# Reading the interface between a nanobody and a TPR-like protein

The starting design is a nanobody that lies across the helices of a TPR-like protein from leotiomyceta, touching them with all three CDR loops and part of its framework.

Target sequence: MYMRALQGYEEVLGPKHTSTLDTVNNLGLLYSDQGNLKESEEMYMRALQGFEETLDAETLPRYRPALDTIWNLGDLFAAKGEVHKAKTIGLRVNYYLLIIRKESSQTT

Starting nanobody: QVQLQESGGGLVQAGGSLRLSCAVSGITFSKYHFYWYRQAPGKQRELVAIISRMGSTGYADSAKGRFTISRDNTKNTVYLQMDNLKPEDTAVYYCNAARGTADYWGQGTQVTVSS

Backbone model:
Amino acid sequence: MYMRALQGYEEVLGPKHTSTLDTVNNLGLLYSDQGNLKESEEMYMRALQGFEETLDAETLPRYRPALDTIWNLGDLFAAKGEVHKAKTIGLRVNYYLLIIRKESSQTT
Amino acid sequence: QVQLQESGGGLVQAGGSLRLSCAVSGITFSKYHFYWYRQAPGKQRELVAIISRMGSTGYADSAKGRFTISRDNTKNTVYLQMDNLKPEDTAVYYCNAARGTADYWGQGTQVTVSS
């Protein structure tokens, strides 16, 4: 299912369109459910890199599939016992949460 | 059918505490990340807290140190403990479940903090 959708999105929209990247993240979830942690990590990393290249810092944390990808990586590293990498992902999430707060605090 | 049902909101004096609950059915609870969002009148909805499916947490700066998100996989429930509440915390609070592109929202619970 996701592999056919990925091929279609890549051909029509390109490899870094958000719809393509959403599918890449969903493949990461599928690989994780199968216990294929290496393939899962590769998909999450591809999705996150694509989101960070195509979405600005203010948009990214408001785009839920991108935020989901960050948390999926954190959980994956924790599951693999890679504590330092999991902590680094947590710091990245905190950065994006600060950006969201700045936009909200400007409303009067 | 997927249901996220928030409860625990209400009126509280500044400095007080509330505990919000989000009861979840219709999905495999343990596979989802959960979020608390809030929206005050005339403002954009803002992220308050995140808990990952494995229990890692993140907080918006406005919530850090005062709010605690948690989950109980045996009760399929997400919580938001809110301490030292301020009038600025007055909003409708929403529970959200996310997995990839799947995205489910509750109807919200009103929290009102009086000075």

Numbering runs sequentially along each chain, not by an antibody scheme. All structures and binding changes here are computed, not measured.

CDR1 and CDR2 gather around the target's W71 and D75, while CDR3 reaches its D22, N26, D33 and R64. Each round edits the nanobody's parent sequence, meaning the best design so far.

## Charged contacts at the loops

The first round pairs K31→H in CDR1 with D103→N in CDR3, and the variant is predicted to bind less avidly than the parent sequence. K31 forms a salt bridge with target D33, as D103 does with target R64. Both replacements only graze those partners, so the lost charge pairs probably explain the decline.

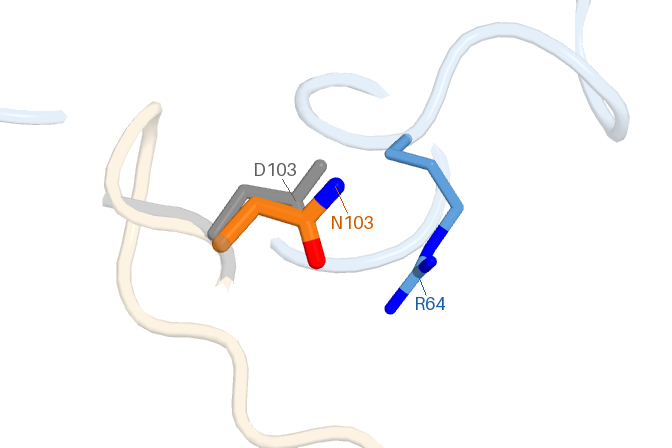
D103→N beside target R64, with the old side chain gray, the new one orange and the target's residues blue. These views use one predicted model apiece and draw its polar contacts as dashes; the discussion ignores those that don't recur across predictions.

With G58→D in CDR2 and R99→Y in CDR3, the binder is predicted to underperform badly. No reliable pose emerges. In the parent sequence, G58 skims target W71, N94 and L97, while R99 rests on target L29 and pairs with D33. Tyrosine cannot supply that charge, though either edit could be responsible.

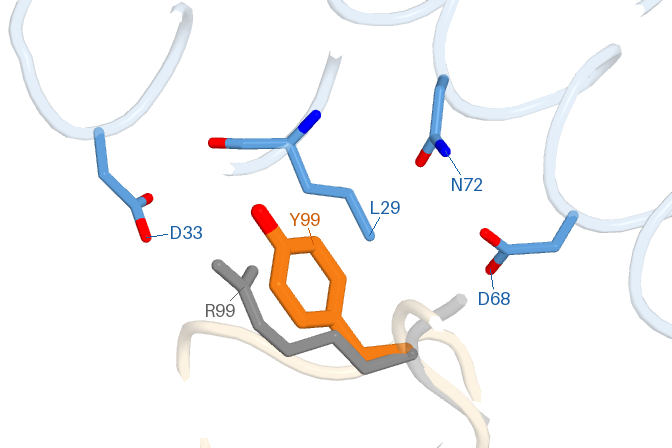
R99→Y, laid onto the earlier design's pose, with target L29, D33, D68 and N72.

R53→A in CDR2 is predicted to help binding. Alanine gives up a salt bridge to target D75 but keeps the backbone hydrogen bond, and framework Y37 stops leaning on target R64. These contacts do not explain the gain; perhaps a small residue suits the loop better. The edit is carried forward.

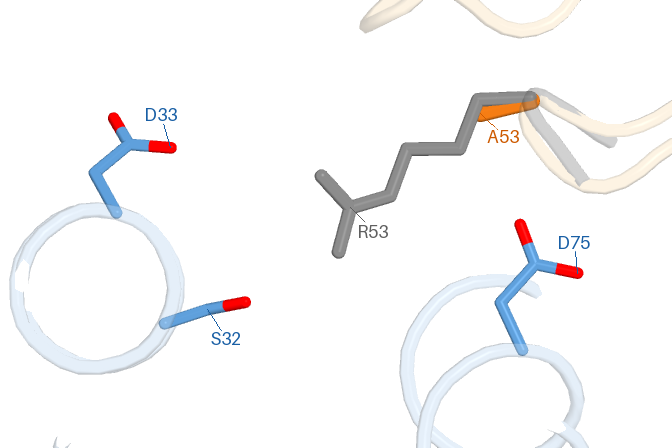
R53→A with target S32, D33 and D75.

## The helix bearing R64, W71 and D75

Next comes H33→V in CDR1, which greatly diminishes predicted binding. Histidine lies against target W71 and hydrogen-bonds to N72. Valine has neither a flat ring nor a polar group, and the complex cannot be placed with confidence.

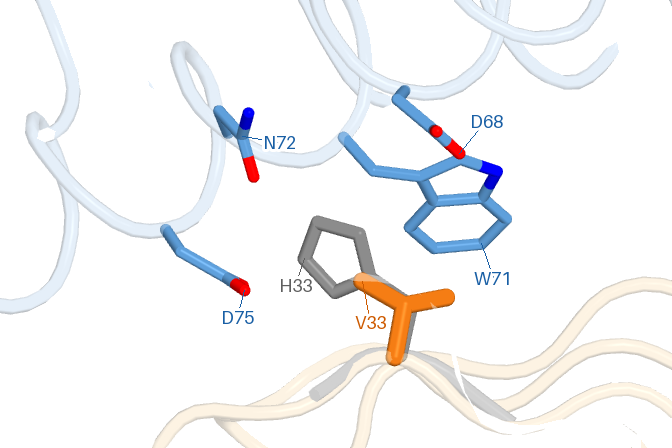
H33→V with target D68, W71, N72 and D75.

With Y35→I in CDR1 and R99→M, the modelled grip loosens sharply. The pose is again uncertain. Y35 sits against target R64 and L67, which the shorter isoleucine may not reach, and methionine cannot replace R99's salt bridge to target D33.

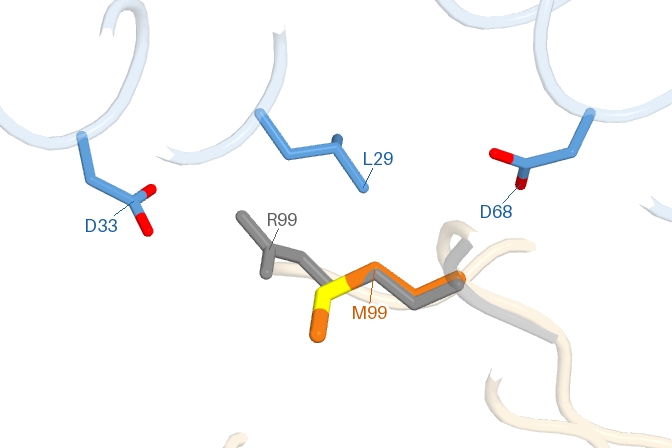
R99→M, laid onto the earlier design's pose, with target L29, D33 and D68.

The A53→G variant is expected to bind about as well as the parent sequence. The backbone hydrogen bond to target D75 persists, and Y37 returns to target R64. The methyl group seems dispensable, but without a gain, alanine stays.

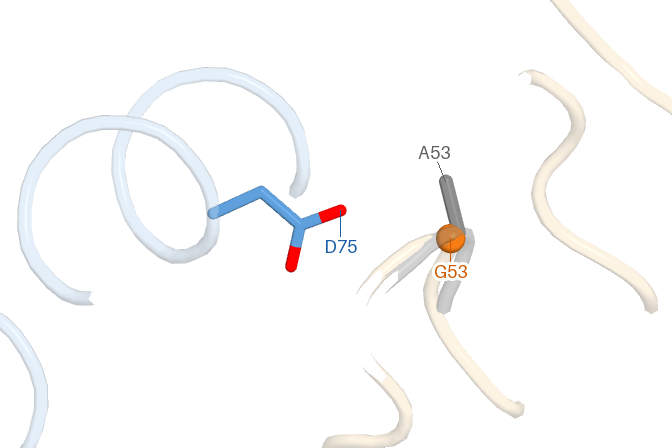
A53→G beside target D75.

With G58→S and D103→Q, the binder is predicted to outperform the parent sequence. Serine meets target W71 and hydrogen-bonds to N94, where glycine made only glancing contact. Glutamine trades the salt bridge with target R64 for a hydrogen bond and side-chain packing, perhaps reaching farther than asparagine could. Both edits are kept, with their separate shares unknown.

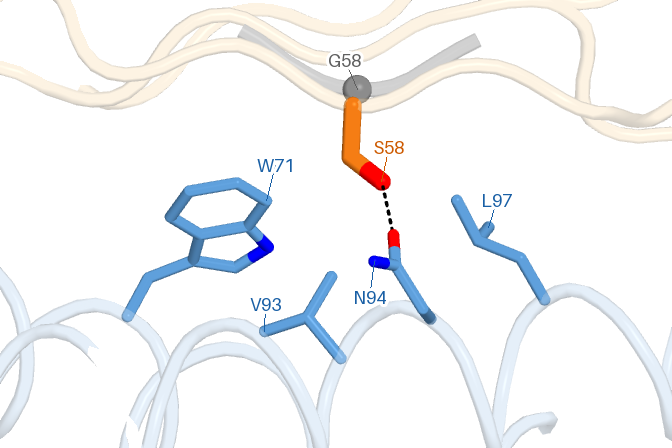
G58→S with target W71, V93, N94 and L97.

H33→W is expected to hinder binding severely. It yields no dependable pose. Tryptophan offers a ring, but may be too large to occupy histidine's place against target W71 while bonding to N72.

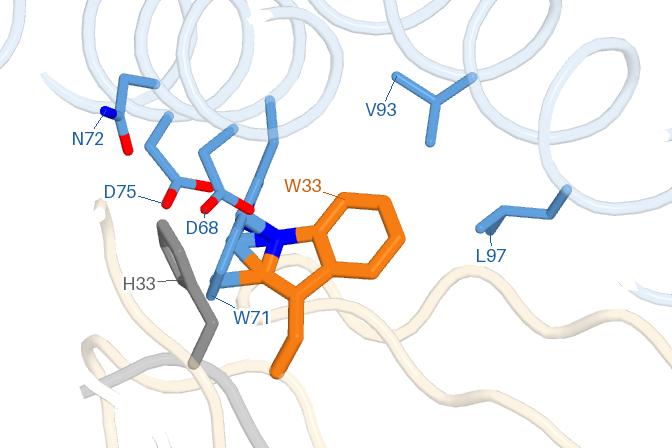
H33→W with target D68, W71, N72, D75, V93 and L97.

This round combines A53→L with A98→G in CDR3, and computed binding is much diminished. Position 53 keeps its backbone bond to target D75, and position 98 still brushes target R64 and D68, so the contacts offer no explanation. Bulk at 53 or extra flexibility in CDR3 may be the cost.

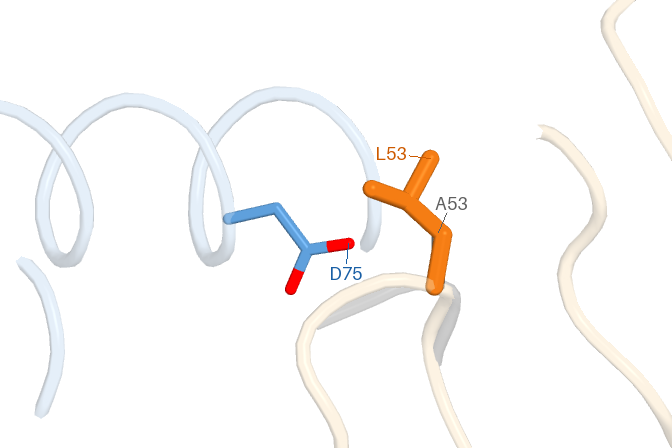
A53→L beside target D75.

With H33→Y and Y59→G in CDR2, the predicted grip becomes far looser. The model finds no convincing pose. Y59 only skims target L97, whereas H33 engages target W71 and N72. Losing histidine is a plausible cause, given the valine and tryptophan results, but glycine could also unsettle CDR2.

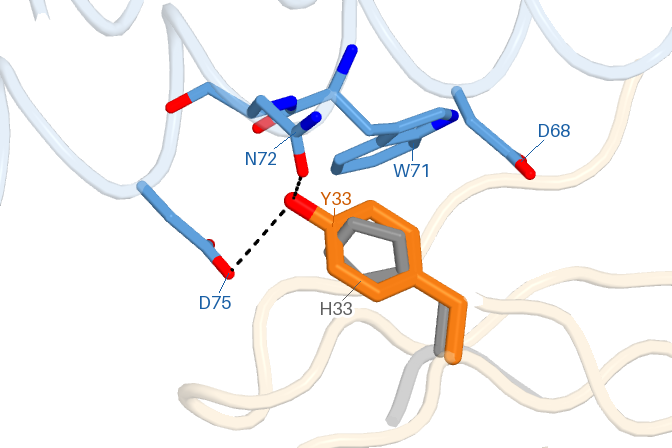
H33→Y with target D68, W71, N72 and D75.

## Packing around CDR2 and the base of CDR3

The variant carrying Y59→F and the CDR3 edit N96→L is predicted to bind more avidly than the parent sequence. Leucine replaces a hydrogen bond to target R64 with packing, plausibly along arginine's hydrocarbon stem. F59 lightly touches target N94 and L97. Elsewhere, binder H33, S56 and D61 settle against target D68, W71 and L98, respectively. The pair is carried forward, and neither edit can take sole credit.

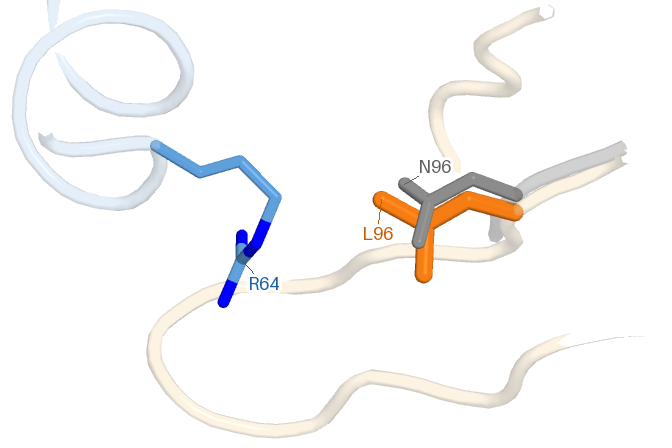
N96→L beside target R64.

With M54→L in CDR2, the binder roughly matches the parent sequence in the prediction. Both residues lie against target D75 and A79 and bond to D75 through the backbone. Either hydrophobic side chain appears adequate, and methionine remains.

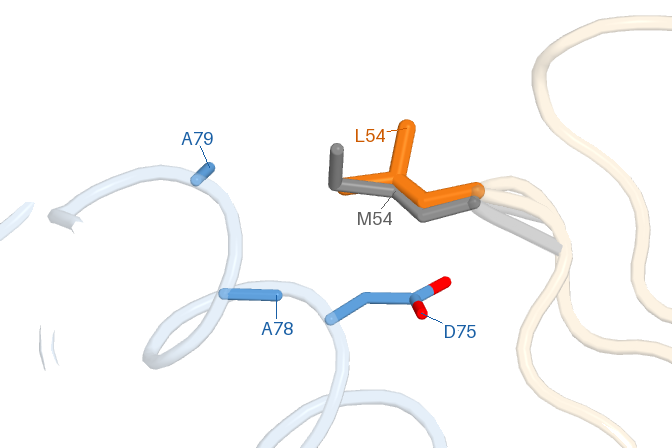
M54→L with target D75, A78 and A79.

Together, the CDR2 edits I50→L and A53→I are predicted to hinder binding. Leucine keeps I50's contact with target W71 but loses L97. Isoleucine at 53 preserves the backbone bond to target D75. Poorer packing at 50 or added bulk at 53 could account for the result.

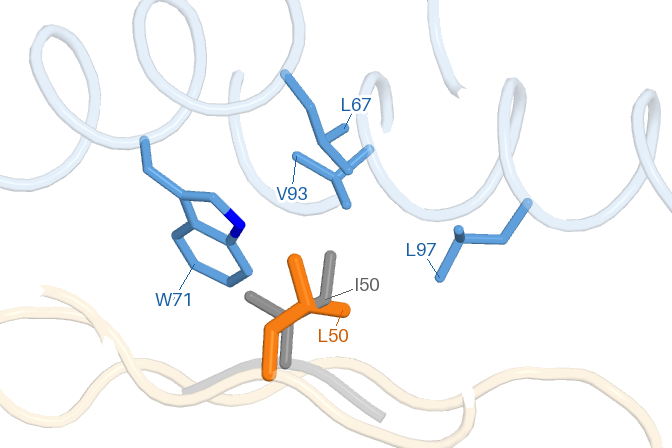
I50→L with target L67, W71, V93 and L97.

Now F59→A joins Q103→L, and predicted binding falls steeply. Alanine has no lasting contact with the target. L103 still lies against target R64 but cannot keep glutamine's hydrogen bond, and binder L96 loses its hold on that arginine. The missing ring and the missing polar group may both matter.

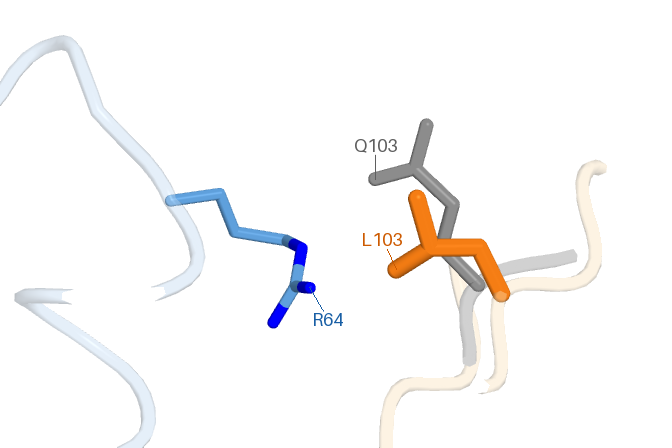
Q103→L beside target R64.

With S56→G in CDR2, the modelled grip tightens. Position 56 now only grazes target W71, and S58 also eases away from it, while binder Y35 gains a hydrogen bond to the backbone of target D68. Glycine may let the loops seat more comfortably. The edit joins the parent sequence.

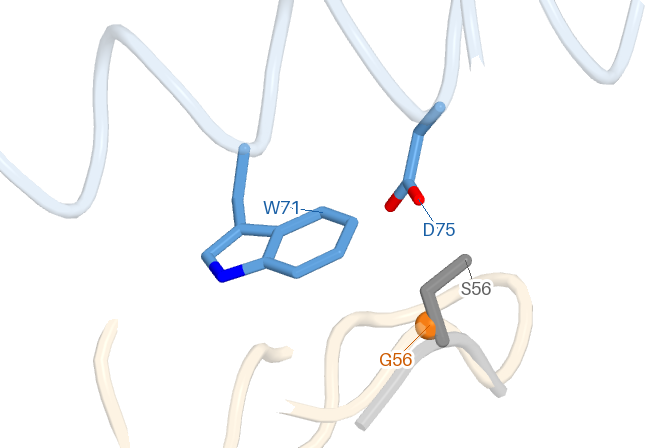
S56→G with target W71 and D75.

## The loop contacts with D75 and D33

The variant with S52→Y in CDR2 and A102→V in CDR3 is expected to bind far less avidly. Tyrosine still meets target W71 but loses serine's hydrogen bond to D75. Binder Y35 lets go of target L67 and the D68 backbone, and I50 leaves target W71, suggesting that added bulk displaces the binder. Position 102 stays at the fringe of target R64.

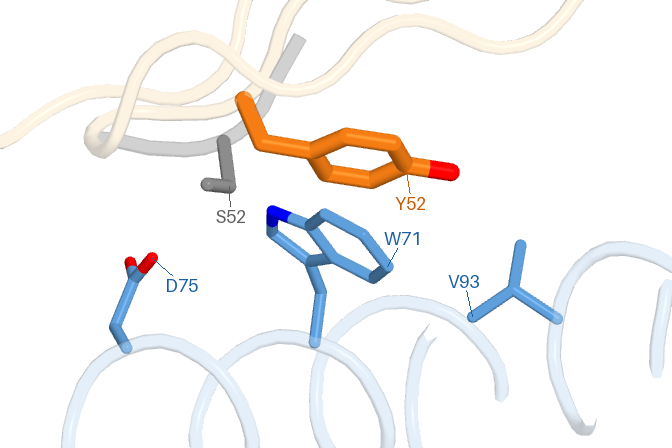
S52→Y with target W71, D75 and V93.

With R99→I and A102→P, the binder is predicted to fall far short of the parent sequence. Isoleucine retains contact with target L29 and gains a backbone bond to N72, but the D33 salt bridge disappears. Proline loses alanine's faint touch on target R64. Binder Y35 gains a hydrogen bond to target D68, yet G100 loses its backbone bond to target R64 and T101 its packing against D22. Lost charge, a reshaped CDR3 or both may be responsible.

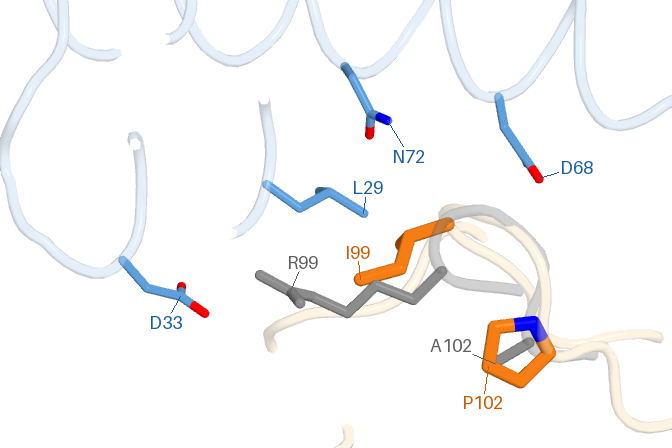
R99→I and A102→P with target L29, D33, D68 and N72.

## What this target wants

The best design carries R53→A, S56→G, G58→S, Y59→F, N96→L and D103→Q. It is predicted to bind far better than the start, with a confidently modelled interface.

Final nanobody: QVQLQESGGGLVQAGGSLRLSCAVSGITFSKYHFYWYRQAPGKQRELVAIISAMGGTSFADSAKGRFTISRDNTKNTVYLQMDNLKPEDTAVYYCLAARGTAQYWGQGTQVTVSS

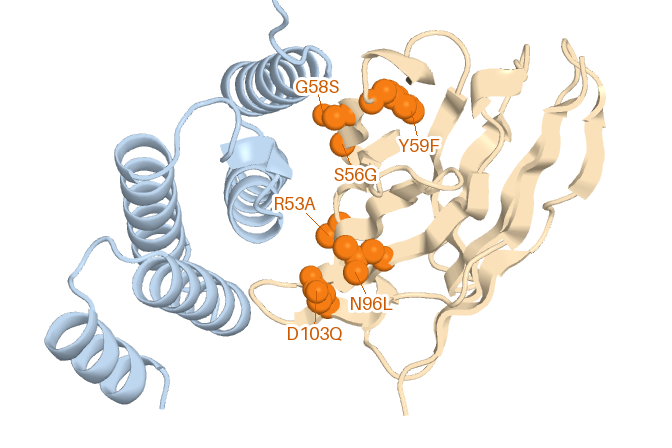
The final complex, with the target pale blue, the binder pale orange and side chains that differ from the start as orange spheres.

The predictions favor histidine at binder position 33, lying against target D68 and W71 and bonding to N72. Around it, they favor Y35 against target R64 and L67, I50 against W71, and a small hydrogen-bonding serine at 52 facing D75. In CDR2 they also favor alanine or glycine at 53, methionine or leucine at 54 and glycine at 56. Serine at 58, which ends up against target V93, and an aromatic ring at 59 also feature, though both were tested only in pairs.

Target R64 appears to suit a mix of hydrophobic packing from L96 and hydrogen bonding from Q103. Binder K31 and R99 supply positive charge to target D33, while the untested D61 pairs with target R101, and G100 and T101 hold CDR3 near target D68 and N26.

The predictions argue most directly against replacing H33. With the caution that paired edits deserve, they also discourage bulk at 52 or 53, stripping the ring from 35 or 59, and removing the positive charges that face target D33.